# Mutating a minibinder against a bacterial four helix bundle protein

The target is a bacterial four helix bundle protein: MFSSGKSNQYDLEDRTHLFAKNVRALVKKLNKTISNIEDGKQLIRSSGSVGANYIEANEALSKKDFLMRIKICRKEAKESRYWLRLIDTQNKDELERERIDLENEATELMSIFGAILRKVENKK

The starting minibinder: NKETLIERVAKAFFKGFPERFKERALEELRKLGVKTVKEFKEAAEKDPEAFKGSEVLNLLKFYVEDLTDEEAEKELEKEEQ

Predicted starting complex, target first:
Amino acid sequence: MFSSGKSNQYDLEDRTHLFAKNVRALVKKLNKTISNIEDGKQLIRSSGSVGANYIEANEALSKKDFLMRIKICRKEAKESRYWLRLIDTQNKDELERERIDLENEATELMSIFGAILRKVENKK
Amino acid sequence: NKETLIERVAKAFFKGFPERFKERALEELRKLGVKTVKEFKEAAEKDPEAFKGSEVLNLLKFYVEDLTDEEAEKELEKEEQ
């Protein structure tokens, strides 16, 4: 189960699902400091919400509902990036590499959702 | 070698997306056999469930919802120049 930087092989439902799974794998390995416990909970929630809302977007009955769900996807990806920046890997090289890869993936997901919004909303 | 109008629209829309979006969109458009934006919209109305099951078709559907064939040609000419 890999995700780091290899976006070409998966559709966006699979990609967001893998993002959430990889976040959970990282959080499982973190030292259980008070901040890591609390921030890890937030990260798990937000990262799961990205894919969950994307599934809902694909079931939308109207353009308005579709765009609303995509906006939530982007927001949750941005929030996931925030929590990824806060968690402490204690400079363990492998964990830090995983954190950076996931932070970059969250940024890429934000960009993709942003492109969908720009193209669908602004084509007048 | 003859790209249809709707295929050109899909390529332009998915420019900048992961490459698999464009590849899947073109594959699914060939299966539908539609050539124009009008035909694509008509296909979406006839079989809404097939479109909801395809993220690339669903994205295109919402993108072209307010476009005519003439408007799509005009937008493509701007990008191709």

All structures and outcomes described here are computed predictions that have not been verified by experiment.

## V64D

The binder's V64, in helix 5, had no lasting contact with the target. By the model's reckoning, V64D was a weaker binder than the starting design, which remained the baseline. The aspartate found no steady partner either, so contacts don't explain the loss. A charge here may have unsettled the binder's own fold.

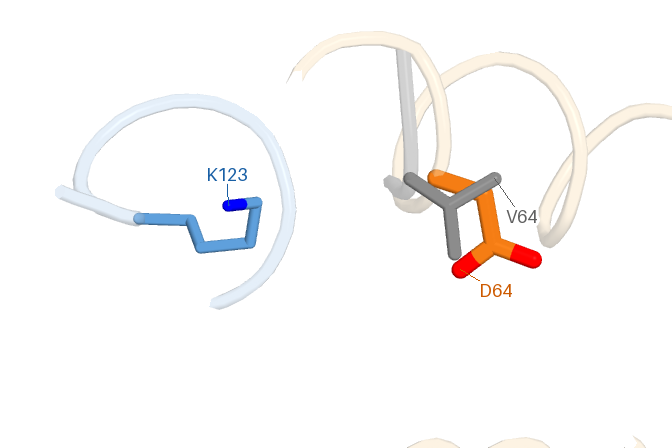
V64D near target K123, with the old side chain in gray, the new one in orange and the target residue in blue. In every panel, a dashed line is a polar contact in that particular model; the text counts only contacts that most of the models share.

## D66S

D66, in the loop after helix 5, formed a salt bridge with target K63. Changing it to serine left the predicted hold about the same, and the mutation was not kept. Serine only grazed target K63 and K123, and binder L67 slipped off K123, suggesting that these contacts contributed little.

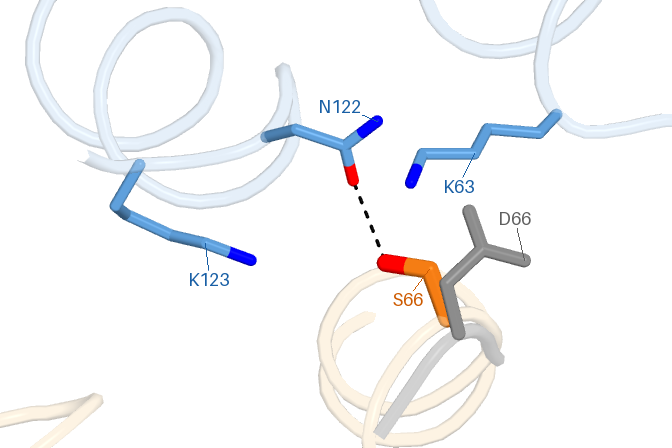
D66S beside target K63, N122 and K123.

## K52T

In helix 4, K52 made a salt bridge with target E59. The binder bearing K52T was predicted to stick about as well as the baseline, which stayed in place. Threonine merely brushed target N58, so this charge pair also seemed dispensable.

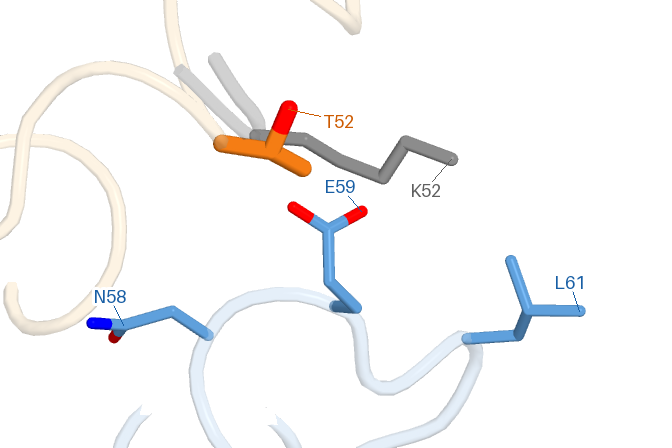
K52T with target N58, E59 and L61.

## F13Y

F13, in helix 1, rested against target K119 and V120 and made a backbone hydrogen bond to K119. For the F13Y variant, predicted binding deteriorated sharply. The binder could no longer be placed reliably on the target. Tyrosine adds only a hydroxyl, so the site may lack room or a partner for a polar tip.

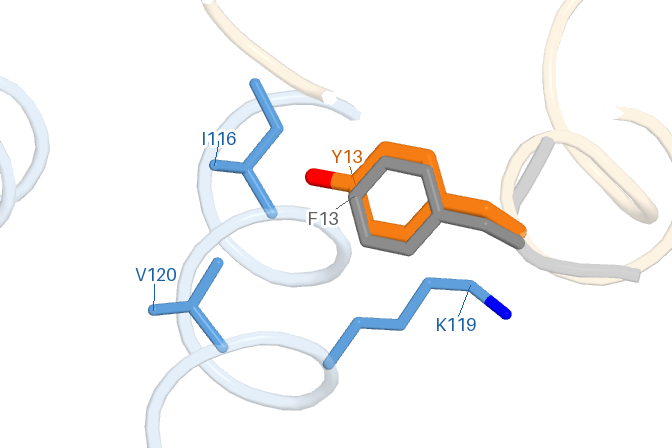
F13Y with target I116, K119 and V120.

## F62S

The binder's F62, in helix 5, lay against target S62, K63 and F66, with a backbone hydrogen bond to K63. Once F62S was introduced, the modelled interaction weakened greatly. No dependable bound arrangement emerged, probably because a small, polar serine could not replace the ring's broad nonpolar surface.

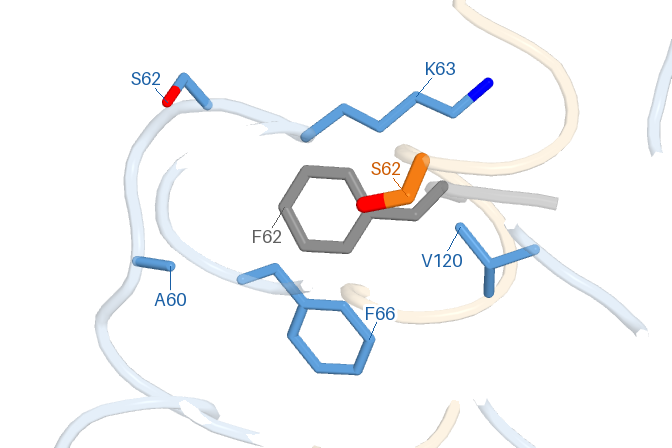
F62S among target A60, S62, K63, F66 and V120.

## F17Y+R20K

F17, in the loop after helix 1, nestled among target I112, A115, I116 and K119, while R20 in helix 2 touched target Q9. With F17Y+R20K in place, the binder was predicted to underperform the baseline.

Y17 kept only I116, K20 shifted to target Y10, and binder P18 lost target I112. A hydroxyl may have suited this greasy patch poorly, though the two mutations' effects cannot be separated.

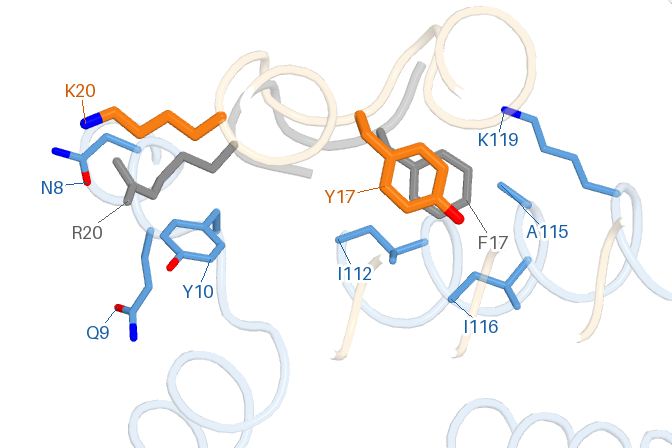
F17Y+R20K with target Q9, Y10, I112, A115, I116 and K119.

## F62E

This variant put glutamate in place of the binder ring that covered target S62, K63 and F66. The model rated F62E a far weaker binder than the baseline. It gave no trustworthy picture of the complex. Any attraction to target K63 apparently could not make up for the lost aromatic packing.

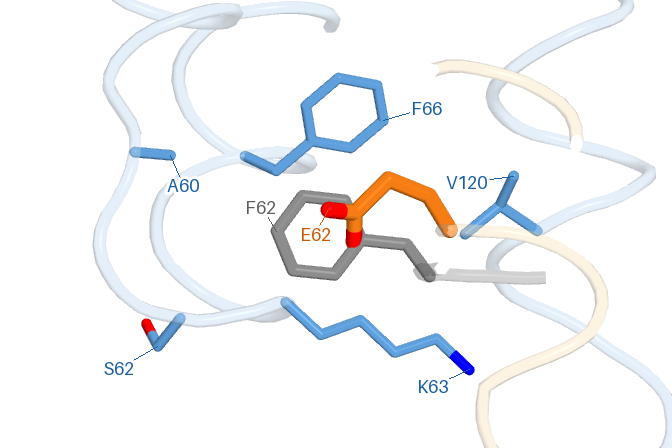
F62E among target A60, S62, K63, F66 and V120.

## R20M+E55D

Binder R20 touched target Q9. E55, in helix 5, lay against target D11, L12 and Y54 and hydrogen bonded to Y54 and the L12 backbone, with its negative charge close to that of D11. The computed effect of R20M+E55D was a tighter hold, and this variant became the baseline.

M20 touched target S7, and binder F21 gained target I112. D55 kept the bond to L12's backbone but lost the L12 packing and the Y54 bond, and it still sat near D11. These contacts offer no clear explanation, and neither mutation can take the credit alone.

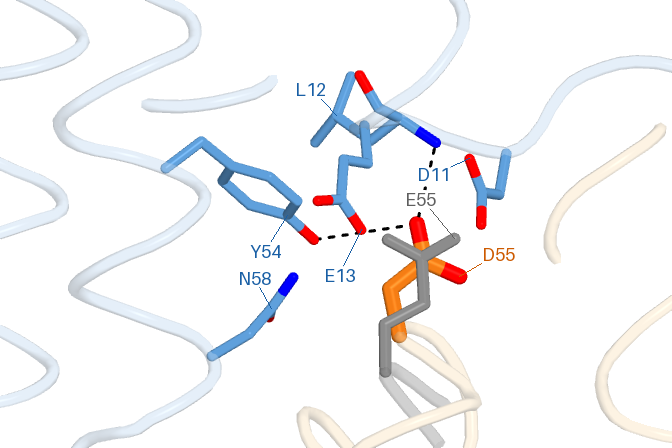
E55D with target D11, L12, Y54 and N58.

## M20E

Next, the binder's new M20, which leaned on target S7, became glutamate. The binder carrying M20E was predicted to stick better than the baseline and replaced it.

E20 only skimmed target Y10 and R15. Binder D55 regained its packing with target L12 and added a backbone hydrogen bond to D11, while binder F13 lost its bond to target K119 and R24 left D11. A negative charge near the target's positive R15 may have helped, even without a salt bridge.

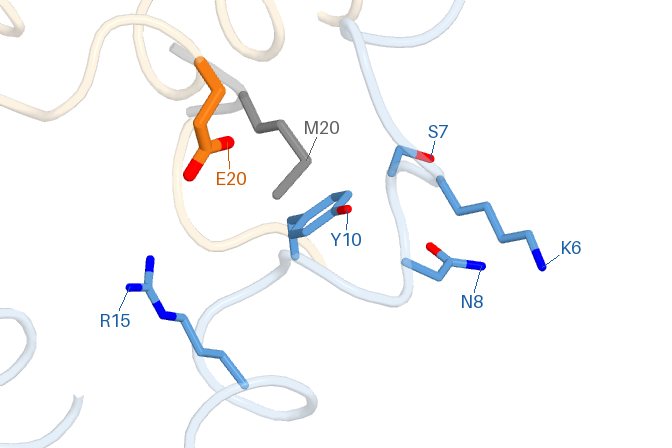
M20E near target K6, S7, Y10 and R15.

## K11R+F17L

Binder K11, in helix 1, had no steady partner on the target, while F17 now sat against target A115 and I116. For K11R+F17L, predicted binding deteriorated.

R11 also stayed clear of the target. L17 reached target I112, I116 and K119, but binder F21 lost I112 and D55 lost target D11, despite gains elsewhere. Leucine may have filled the patch less well than a flat ring, although this pair does not isolate it.

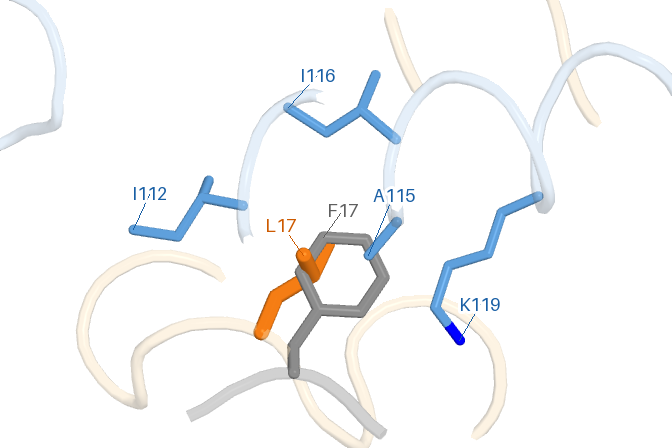
F17L against target I112, A115, I116 and K119.

## F62W

In the baseline, binder F62 contacted target K63 and F66. Once tryptophan was introduced, the modelled interaction strengthened, and F62W was carried forward.

W62 kept those contacts and the backbone hydrogen bond to K63, and it also covered target A60 and S62. Together with the serine and glutamate results, this suggests that the site rewards a large aromatic surface.

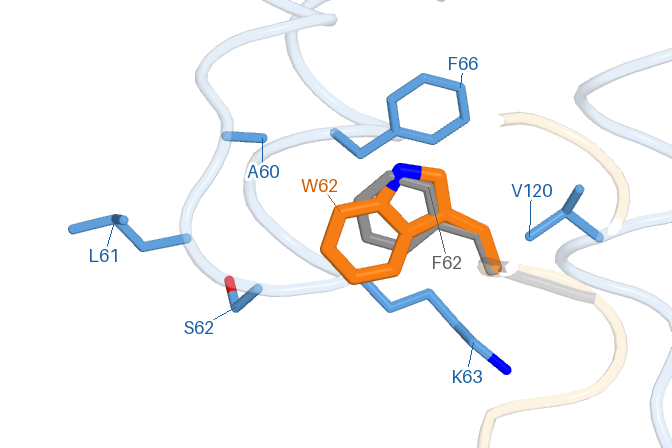
F62W among target A60, S62, K63 and F66.

## E28H

E28, in the binder's helix 2, did not consistently touch the target. With E28H in place, the binder appeared in the model to roughly match the baseline, and the mutation was set aside. Histidine made no lasting contact either, as expected for a position outside the interface.

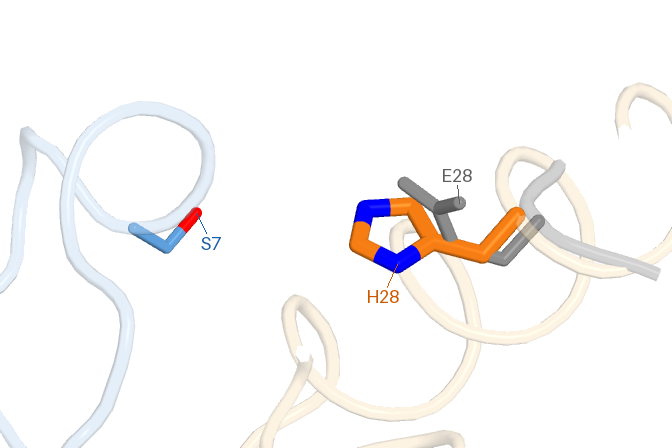
E28H with target S7.

## F17M

Binder F17 lay on target A115, I116 and K119. By the model's estimate, F17M bound more weakly than the baseline.

Methionine touched the same residues, but binder D55 lost its backbone bond to target D11 and its packing with L12. A hydrogen bond between binder N58 and target N58 also disappeared. A flexible chain may have positioned the loop less firmly than phenylalanine did.

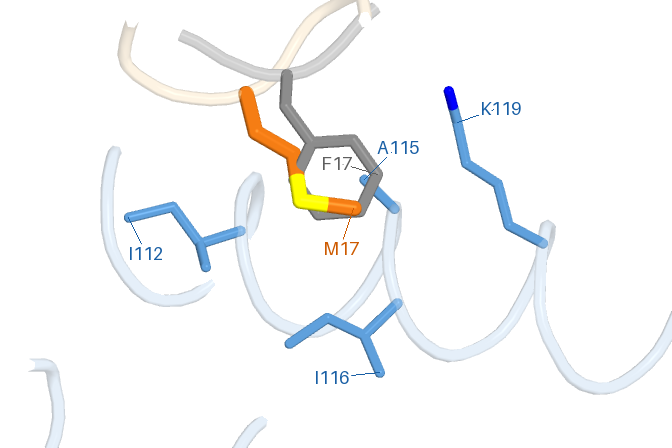
F17M against target I112, A115, I116 and K119.

## R24T+Y63L

R24, in helix 2, leaned on target Y10 and hydrogen bonded to its backbone. Y63, in helix 5, made a backbone hydrogen bond to target K123. The predicted effect of R24T+Y63L was a much looser hold.

T24 bonded to the backbones of target N8 and Y10, and L63 rested against K123. Binder D55 traded its backbone bond to target D11 for contact with Y54. These changes don't explain so large a drop, and either mutation could be responsible.

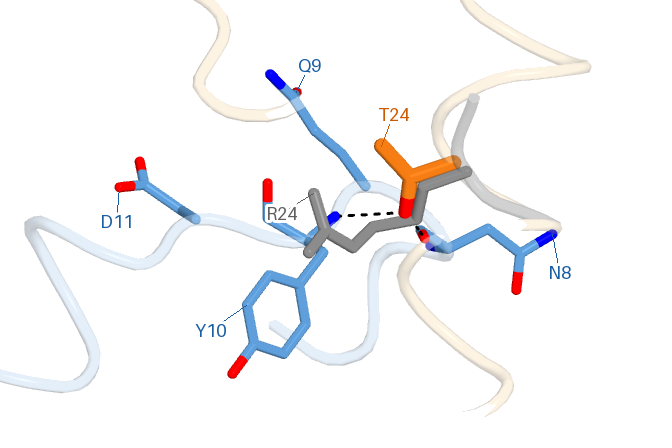
R24T beside target N8, Q9, Y10 and D11.

## F17W

Here tryptophan replaced the binder phenylalanine that touched target A115, I116 and K119. The binder bearing F17W was expected to stick far worse than the baseline.

W17 contacted target I112, A115 and I116. Its neighbor P18 lost I112, and binder K15 lost its backbone hydrogen bond to target K119. The bigger ring probably pushed the surrounding loop out of position.

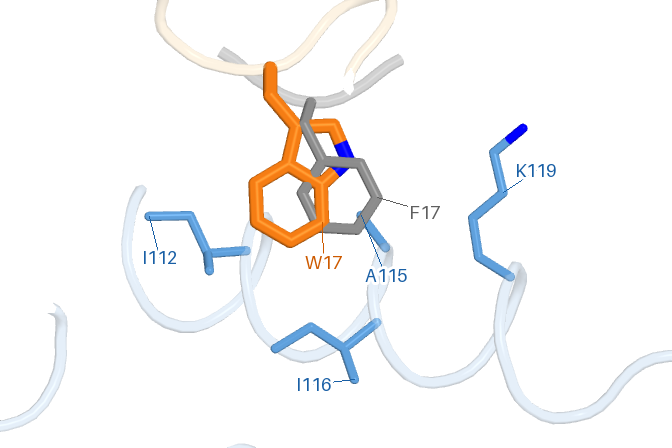
F17W against target I112, A115, I116 and K119.

## W62D

Binder W62 spanned target A60, S62, K63 and F66. For the W62D variant, computed binding fell steeply. The model could not settle on a convincing complex. As with serine and glutamate, the likely cause was a polar group where the target favored a broad ring.

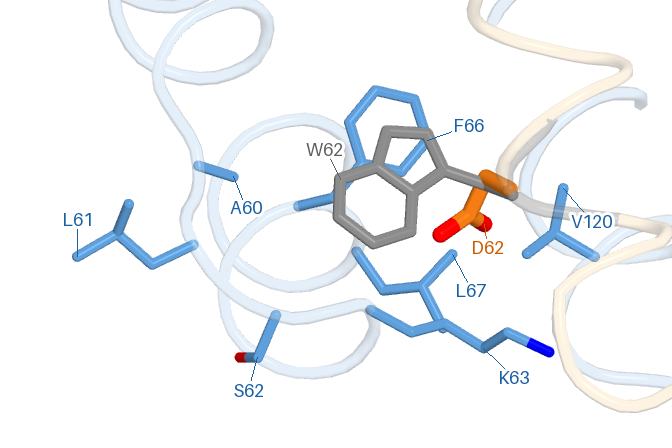
W62D, laid onto the earlier design's pose, with target A60, S62, K63 and F66.

## L67D

L67, in the loop after helix 5, made only glancing contact with target K123. Once L67D was introduced, the predicted interaction persisted essentially unaltered, and the baseline kept its leucine. D67 formed a salt bridge with K123, but exposed charge pairs often gain little over contact with water, which may be why it made no clear difference.

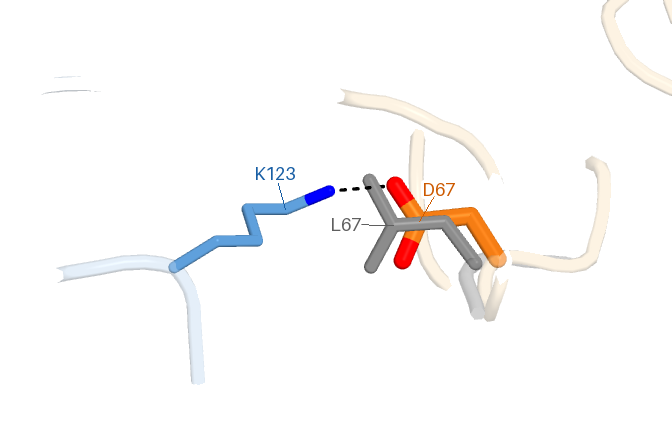
L67D beside target K123.

## F13R

Binder F13 still rested against target K119 and V120. With arginine in its place, the binder was predicted to fall far short of the baseline.

R13 gave up that packing and hydrogen bonded to target N122, while binder A12 lost its backbone bond to K119. A positive side chain was probably a poor match for a valine and a like-charged lysine.

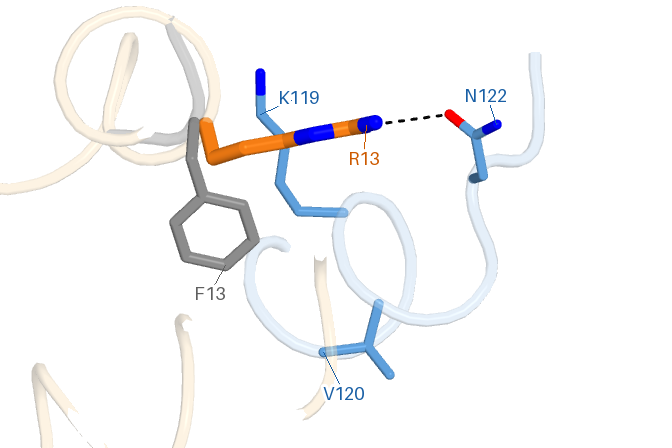
F13R with target K119, V120 and N122.

## The final design

The best design combined R20E (by way of methionine), E55D and F62W, and was predicted to bind far better than the starting minibinder.

Its sequence: NKETLIERVAKAFFKGFPEEFKERALEELRKLGVKTVKEFKEAAEKDPEAFKGSDVLNLLKWYVEDLTDEEAEKELEKEEQ

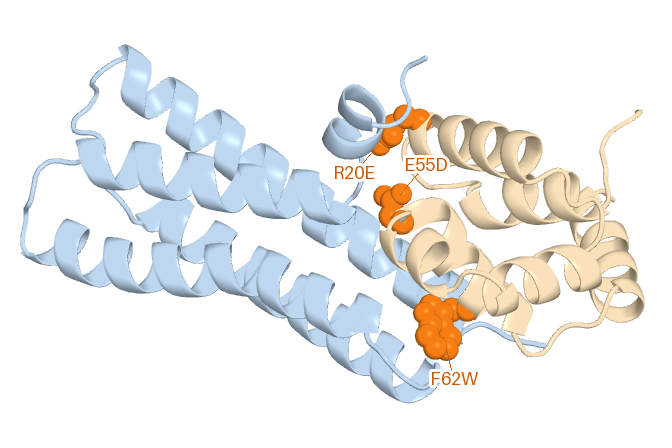
The final complex, with the target in pale blue, the binder in pale orange and the side chains changed by R20E+E55D+F62W as orange spheres.

## What this target wants from a binder

The predictions favor an interface carried by aromatic side chains at binder positions 13, 17 and 62. At 62, facing target K63 and F66, tryptophan did best, while small polar or acidic residues were very costly. At 13, against target K119 and V120, phenylalanine far outperformed tyrosine and arginine. At 17, on target A115 and I116, phenylalanine beat both methionine and tryptophan, and the paired variants carrying tyrosine or leucine also lost ground. Ring size therefore has to be matched to each site.

Near the target's N-terminal end, the predictions favor glutamate at binder position 20 alongside aspartate at 55, though that aspartate was never tested alone. They argue against aspartate at 64 and against R24T+Y63L. Removing or adding salt bridges at binder positions 52, 66 and 67 changed little, so the predictions put well-fitted nonpolar packing ahead of extra charge pairs.